Interface edits in a nanobody against a cupin domain-containing protein

Target, a cupin domain-containing protein from Alphaproteobacteria: MCNTTPPAPDVAAIGTKMLENNRIRVTEWRFKKKGDSTGWHKHEYDYVVVPLFTGILEIETPDKGRISWPVENGIPYTREANTEHDVINGNDFECAFIEVELLEPPQKK

Starting nanobody: EVQLVESGGGLVQAGESLRLSCAASGSTGNFRFAGWYRQPPGKQREGVAAIYLLGTLRYAESVKGRFAISKANAKNTVYLQMNSLRPEDTAVYYCKVFEGYDEYWGQGTQVTVSS

The predicted pose of the binder on its target:
């Protein structure tokens, strides 16, 4: 028997494109309540995340299960292209972060 | 590489105090996050206290005013001061840190509070 689609999330995070040029794309991701999620997605580009809160993002991953990722307001971190996950608000309050995608192919190492 | 060793657990009477230590070896000492978690008998692991890179402190409601997290940068060690202990605080206590993007857990230390 074959299951063809994962269930849709009950409530999705709100992505708002804030700016874009040939080199970057900036999106705010806002999570109104605990449990709101981006849904499963895969990143095409390297990106920087700037949290607008101090708290927890719950991250579903393909190979490490669910990770409780702590973030601190204004302290950035990066992720590489091909990161694949679902990002979920783990807090009892509305939270958001800024995502800055670098729209060039990653450099080979 | 990074190894965490908890110590300071034990058997105590209600109302007494304990101080847990989490010594990190193989670490540069700049944790983006350090936290204490506990697993009471028959229950899921739950967060107790956290200290973030810039010094922000977070506590579970059940321990606010009784527990205090701190760190000693020179010794690469995180502490949990537990005052006014109650039987409900009985659990295995775990230390967790993030160094860079990597999560590290200690093996746990038992705290048992008898009435």

The site centred on the target's Trp69, Pro70, Val71 and Glu72, with Thr54, Ile75, Tyr77 and Thr78 nearby. The nanobody's CDR1 and CDR3 met strand residues, while CDR2 also reached the loop residues Thr54, Glu72 and Ile75. Numbering is sequential along each chain, and every edit was made in the nanobody. All structures and effects on binding were computed from predicted complexes, not measured.

Step 1. Changing leucine 54 to arginine and phenylalanine 98 to tryptophan was predicted to boost binding. Arg54 kept the backbone hydrogen bond to target Glu72 and the packing against Glu72 and Ile75, which binder Leu53 now also touched. Trp98 still lay against target Trp69 and Pro70. A positive charge near Glu72 or a broader ring may have helped, and both edits entered the baseline.

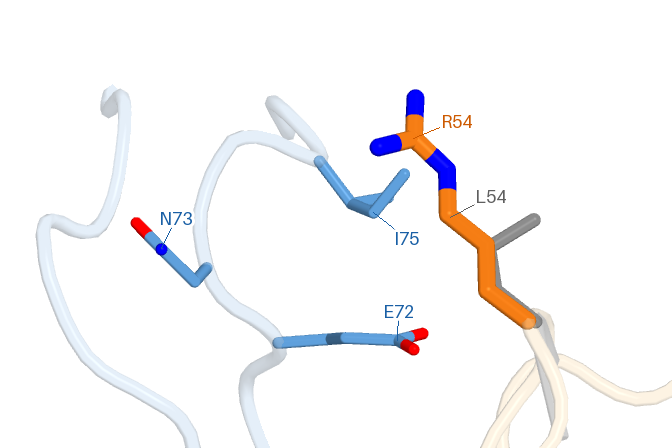
Leucine 54 to arginine beside target Glu72 and Ile75, with the old side chain gray, the new one orange and target residues blue. These views use one predicted model apiece and draw its polar contacts as dashes; the text follows the consensus of the predictions, so the two can differ.

Step 2. With phenylalanine 33 to leucine and tyrosine 52 to serine, predicted binding was greatly reduced. Both rings had rested on target Pro70, and Tyr52 also on Thr54, Val71 and Glu72. The variant could not be placed reliably, perhaps because the smaller side chains left this patch uncovered.

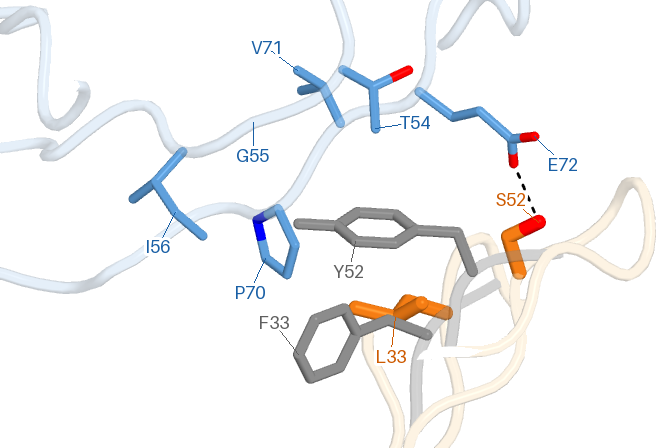
Tyrosine 52 to serine and phenylalanine 33 to leucine, near target Thr54, Pro70 and Val71.

Step 3. Leucine 53 to arginine with tryptophan 98 to lysine was strongly disfavored by the calculation. No dependable pose emerged. Leu53 had touched target Ile75, and Trp98 had covered Trp69 and Pro70, rings that a flexible, charged lysine would probably suit poorly.

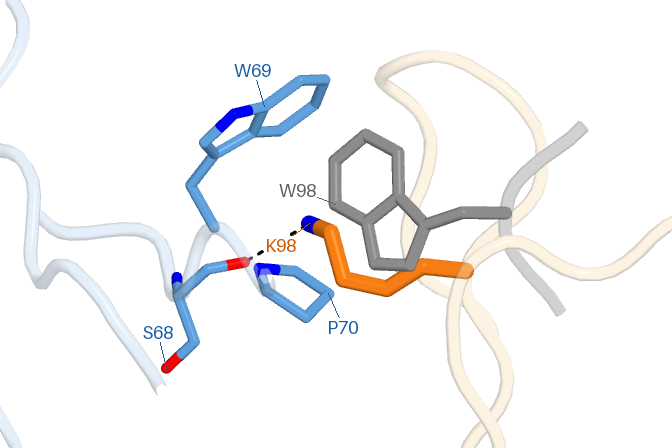
Tryptophan 98 to lysine, near target Trp69 and Pro70.

Step 4. The variant carrying arginine 54 to aspartate and tryptophan 98 to phenylalanine was predicted to bind far more weakly. Its position on the target was uncertain. Since Phe98 had served in the starting design, repulsion between Asp54 and target Glu72 was the likelier cause.

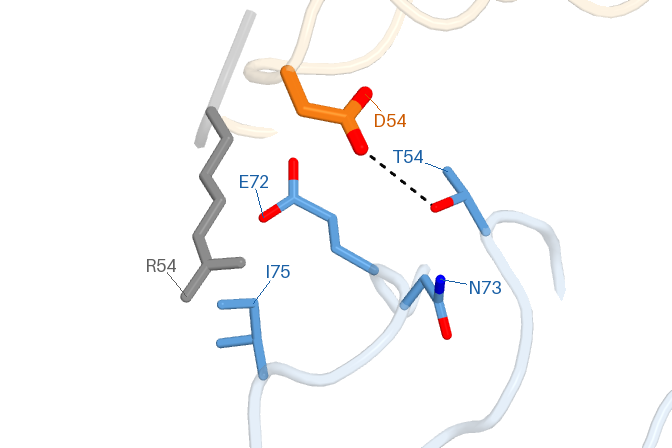
Arginine 54 to aspartate, near target Glu72 and Ile75.

Step 5. Together, glycine 100 to threonine and tyrosine 101 to tryptophan were predicted to diminish binding. Thr100, like glycine, only grazed target Trp69. Trp101 still met target Trp69 and Tyr77 and reached Arg79, but lost tyrosine's hydrogen bonds to Thr78. That loss may have outweighed a new hydrogen bond from binder Thr56 to target Glu72.

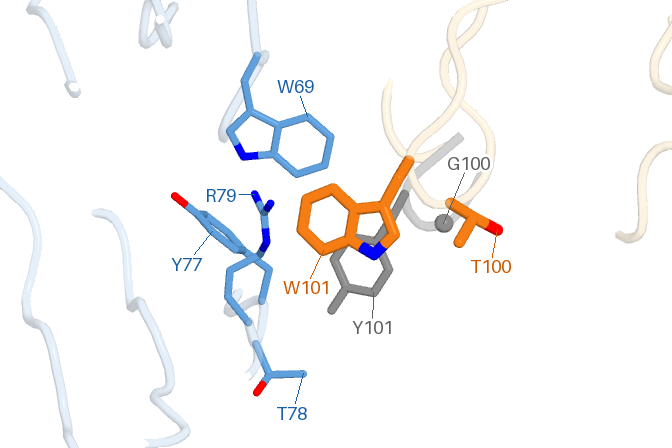
Tyrosine 101 to tryptophan and glycine 100 to threonine, near target Trp69, Tyr77 and Thr78.

Step 6. Editing phenylalanine 33 to isoleucine, tryptophan 98 to leucine and tyrosine 101 to glycine sharply reduced predicted binding. The resulting complex was too uncertain to interpret. Stripping the aromatic rings from target Trp69, Pro70 and Tyr77 probably removed much of the interface's core.

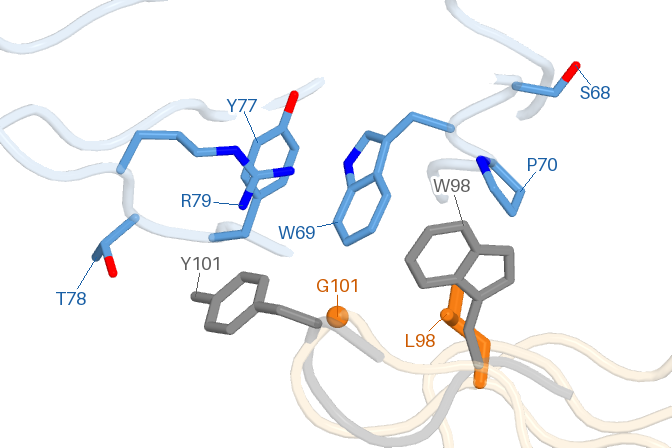
Tryptophan 98 to leucine and tyrosine 101 to glycine, near target Trp69, Pro70 and Tyr77.

Step 7. Arginine 32 to isoleucine, tyrosine 52 to aspartate and leucine 53 to tyrosine were heavily disfavored as a set. Arg32 had leaned on target Trp69, and Leu53 on Ile75. New contacts could not be assigned, but exchanging the Tyr52 ring for an acid beside target Glu72 was plausibly costly.

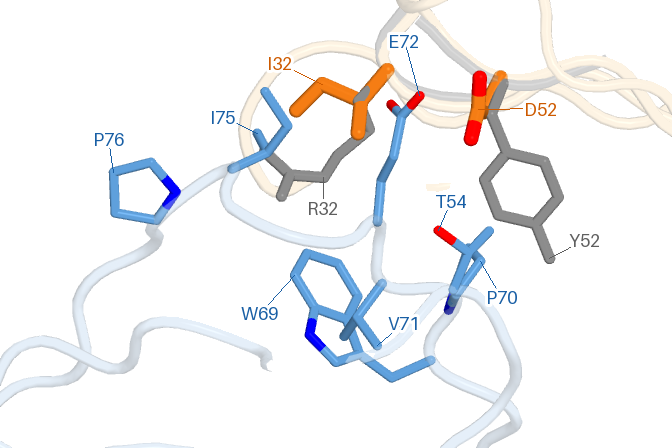
Tyrosine 52 to aspartate and arginine 32 to isoleucine, overlaid on the baseline pose near target Trp69 and Glu72.

Step 8. After arginine 32 to lysine and tyrosine 52 to isoleucine, the nanobody was predicted to bind much more weakly. It found no convincing placement. Lysine preserved the charge, so suspicion fell more on isoleucine, which lacks the flat face Tyr52 had presented to the target.

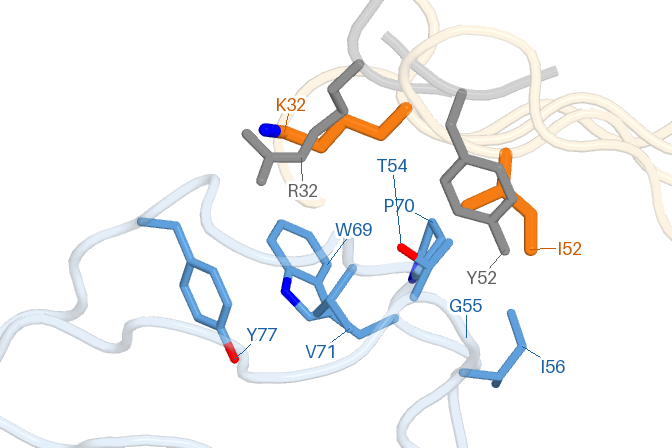
Tyrosine 52 to isoleucine and arginine 32 to lysine, near target Thr54, Trp69 and Val71.

Step 9. Tyrosine 52 to arginine with leucine 53 to aspartate was predicted to diminish binding severely. The pose was unresolved. Lost aromatic packing may have contributed, as may an acid at a position whose backbone had bonded to target Glu72.

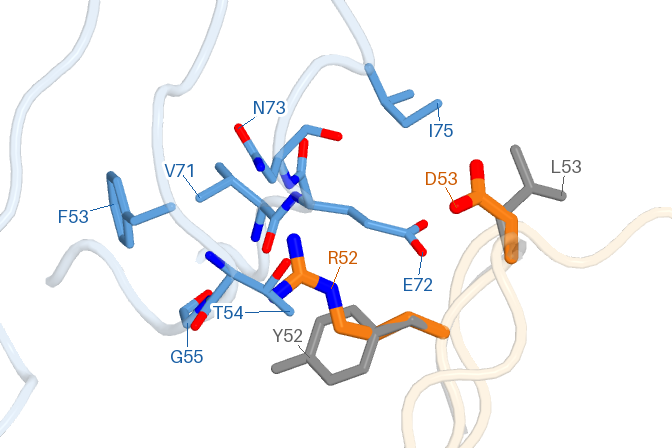
Tyrosine 52 to arginine and leucine 53 to aspartate, overlaid on the baseline pose near target Val71, Glu72 and Ile75.

Step 10. With arginine 54 to threonine and lysine 96 to serine, predicted binding was improved. Binder Thr54 kept arginine's contacts and added a hydrogen bond to target Glu72, as did binder Thr56; hydroxyls are good partners for a carboxylate. Ser96 gave up lysine's faint contact with target Ser68, while binder Arg32 and Leu53 left Trp69 and Ile75, respectively. Neither edit was isolated, and both were carried forward.

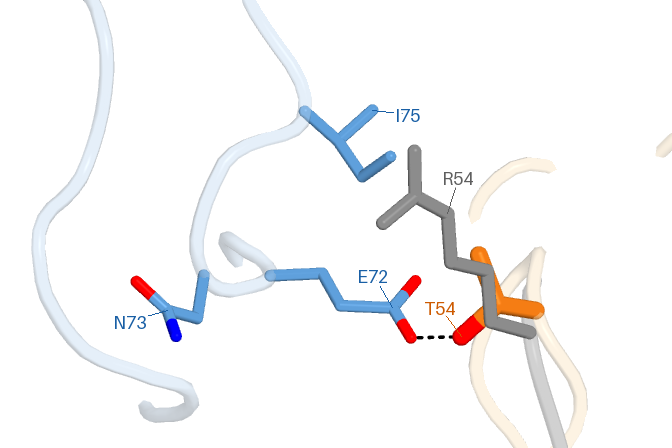
Arginine 54 to threonine, near target Glu72 and Ile75.

Step 11. The variant carrying tyrosine 52 to tryptophan, leucine 53 to arginine and threonine 54 to arginine was predicted to bind more tightly. Trp52 retained target Thr54 and Glu72, extended to Gly55 and Ile56, and hydrogen-bonded to the Val71 backbone, as suits a larger ring bearing an NH donor. Positions 53 and 54 kept their backbone bonds to Glu72, although the threonine side-chain bonds disappeared. Binder Arg32 returned to target Trp69, and binder Thr56 and Arg58 to target Thr54. Wider packing and complementary charge may both have helped, and this became the baseline.

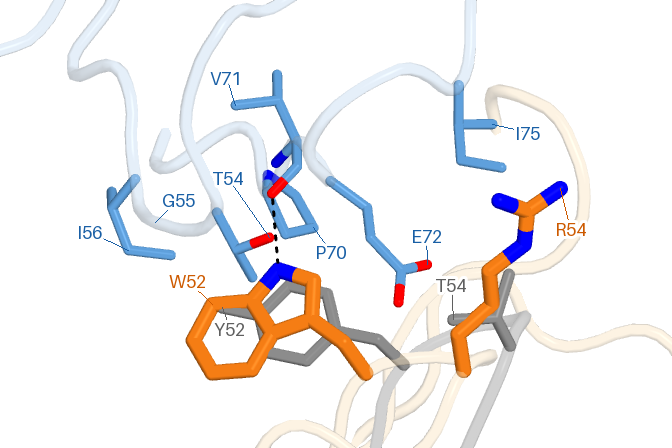
Tyrosine 52 to tryptophan and threonine 54 to arginine, near target Ile56, Val71 and Glu72.

Step 12. Glycine 55 to leucine with tyrosine 101 to phenylalanine was strongly disfavored by the calculation. No trustworthy arrangement remained. Phenylalanine lacks a hydroxyl to bond with target Thr78, and replacing Gly55, which had only brushed target Glu72, may have strained CDR2.

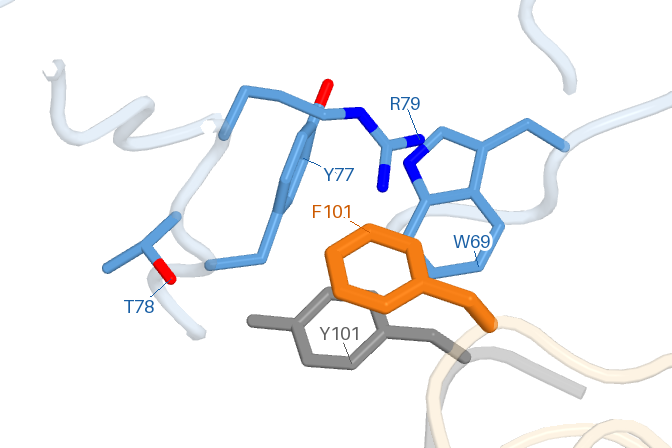
Tyrosine 101 to phenylalanine, overlaid on the baseline pose near target Trp69, Tyr77 and Thr78.

Step 13. Changing arginine 54 to methionine and tyrosine 101 to isoleucine greatly reduced predicted binding. Met54 held on to target Glu72 but lost Ile75. Ile101 scarcely reached target Trp69 and lost Tyr77 and Thr78 altogether, probably the larger cost.

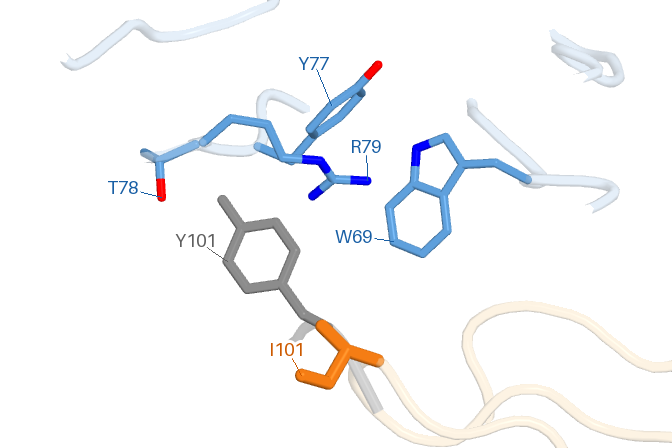
Tyrosine 101 to isoleucine, near target Trp69, Tyr77 and Thr78.

Step 14. After arginine 32 to phenylalanine, tryptophan 98 to lysine and glycine 100 to leucine, the nanobody was predicted to bind far more weakly. All these positions had bordered target Trp69, and their new contacts were indeterminate. As in step 3, losing the Trp98 ring was a plausible cause.

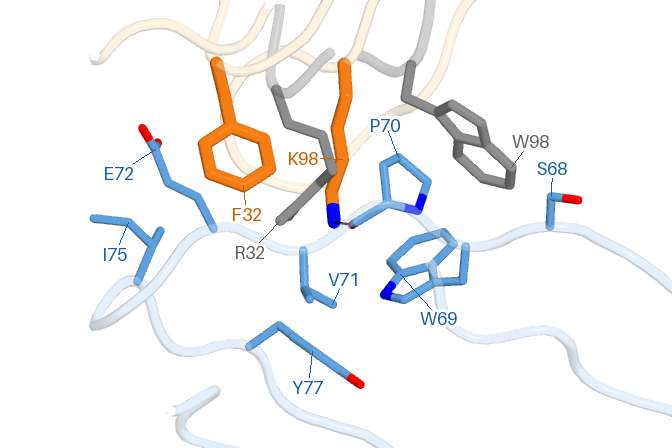
Arginine 32 to phenylalanine and tryptophan 98 to lysine, near target Trp69 and Pro70.

Step 15. Together, arginine 53 to methionine, glycine 55 to tryptophan and glycine 100 to tryptophan were predicted to diminish binding. Met53 kept the backbone bond to target Glu72, which Trp55 hardly touched. Met53 and Trp100 both gained target Ile75, and binder Arg32 bonded to the Pro70 backbone. These added contacts did not explain the decline.

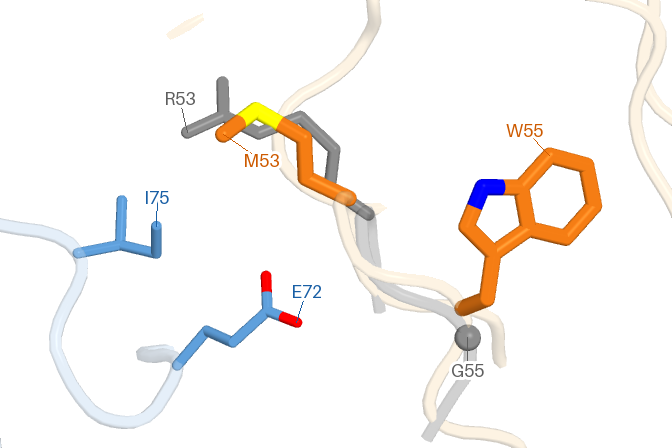
Arginine 53 to methionine and glycine 55 to tryptophan, near target Glu72 and Ile75.

Step 16. With arginine 32 to tyrosine, arginine 53 to threonine and tyrosine 101 to glutamate, predicted binding was sharply reduced. Position 32 shifted from target Trp69 to Pro70, and Thr53 kept the backbone bond to Glu72. Glu101 formed a salt bridge with target Arg79, apparently a poor exchange for tyrosine's packing and hydrogen bonds.

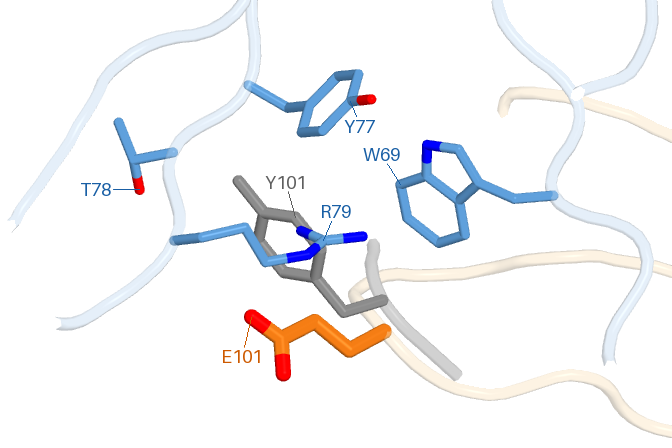
Tyrosine 101 to glutamate, near target Trp69, Thr78 and Arg79.

The best design was the baseline from step 11: EVQLVESGGGLVQAGESLRLSCAASGSTGNFRFAGWYRQPPGKQREGVAAIWRRGTLRYAESVKGRFAISKANAKNTVYLQMNSLRPEDTAVYYCSVWEGYDEYWGQGTQVTVSS

It differed from the start by Trp52, Arg53, Arg54, Ser96 and Trp98. It was predicted to bind far more tightly, although its interface was modelled with only moderate confidence.

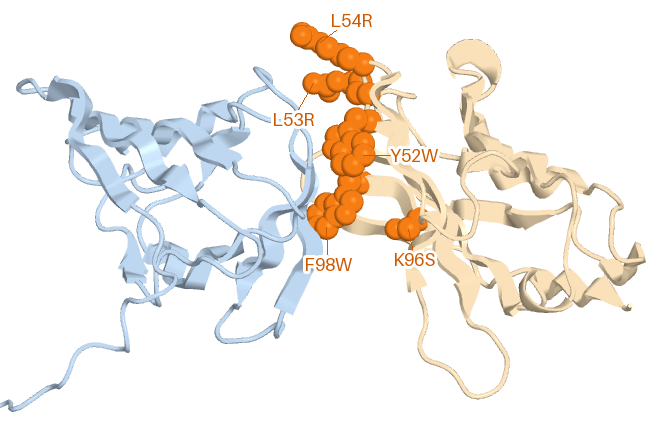
The final complex, with the target pale blue, the nanobody pale orange and side chains differing from the start as orange spheres.

Overall, the predictions favored an aromatic binder surface: Trp98 against target Trp69 and Pro70, supported by binder Arg32 and Phe33, and Trp52 spanning target Thr54 to Ile56 while bonding to the Val71 backbone. At binder position 101 they favored tyrosine, with a ring for target Trp69 and Tyr77 and a hydroxyl for Thr78. Target Glu72 was held by the backbone of binder positions 53 and 54, where arginines, or threonine at 54, appeared in favored designs. Because edits always came in groups, these preferences remained inferences. The calculation disfavored variants that put acids at binder positions 52 to 54, removed the rings at 33, 52 or 98, replaced Tyr101, or enlarged Gly55 or Gly100.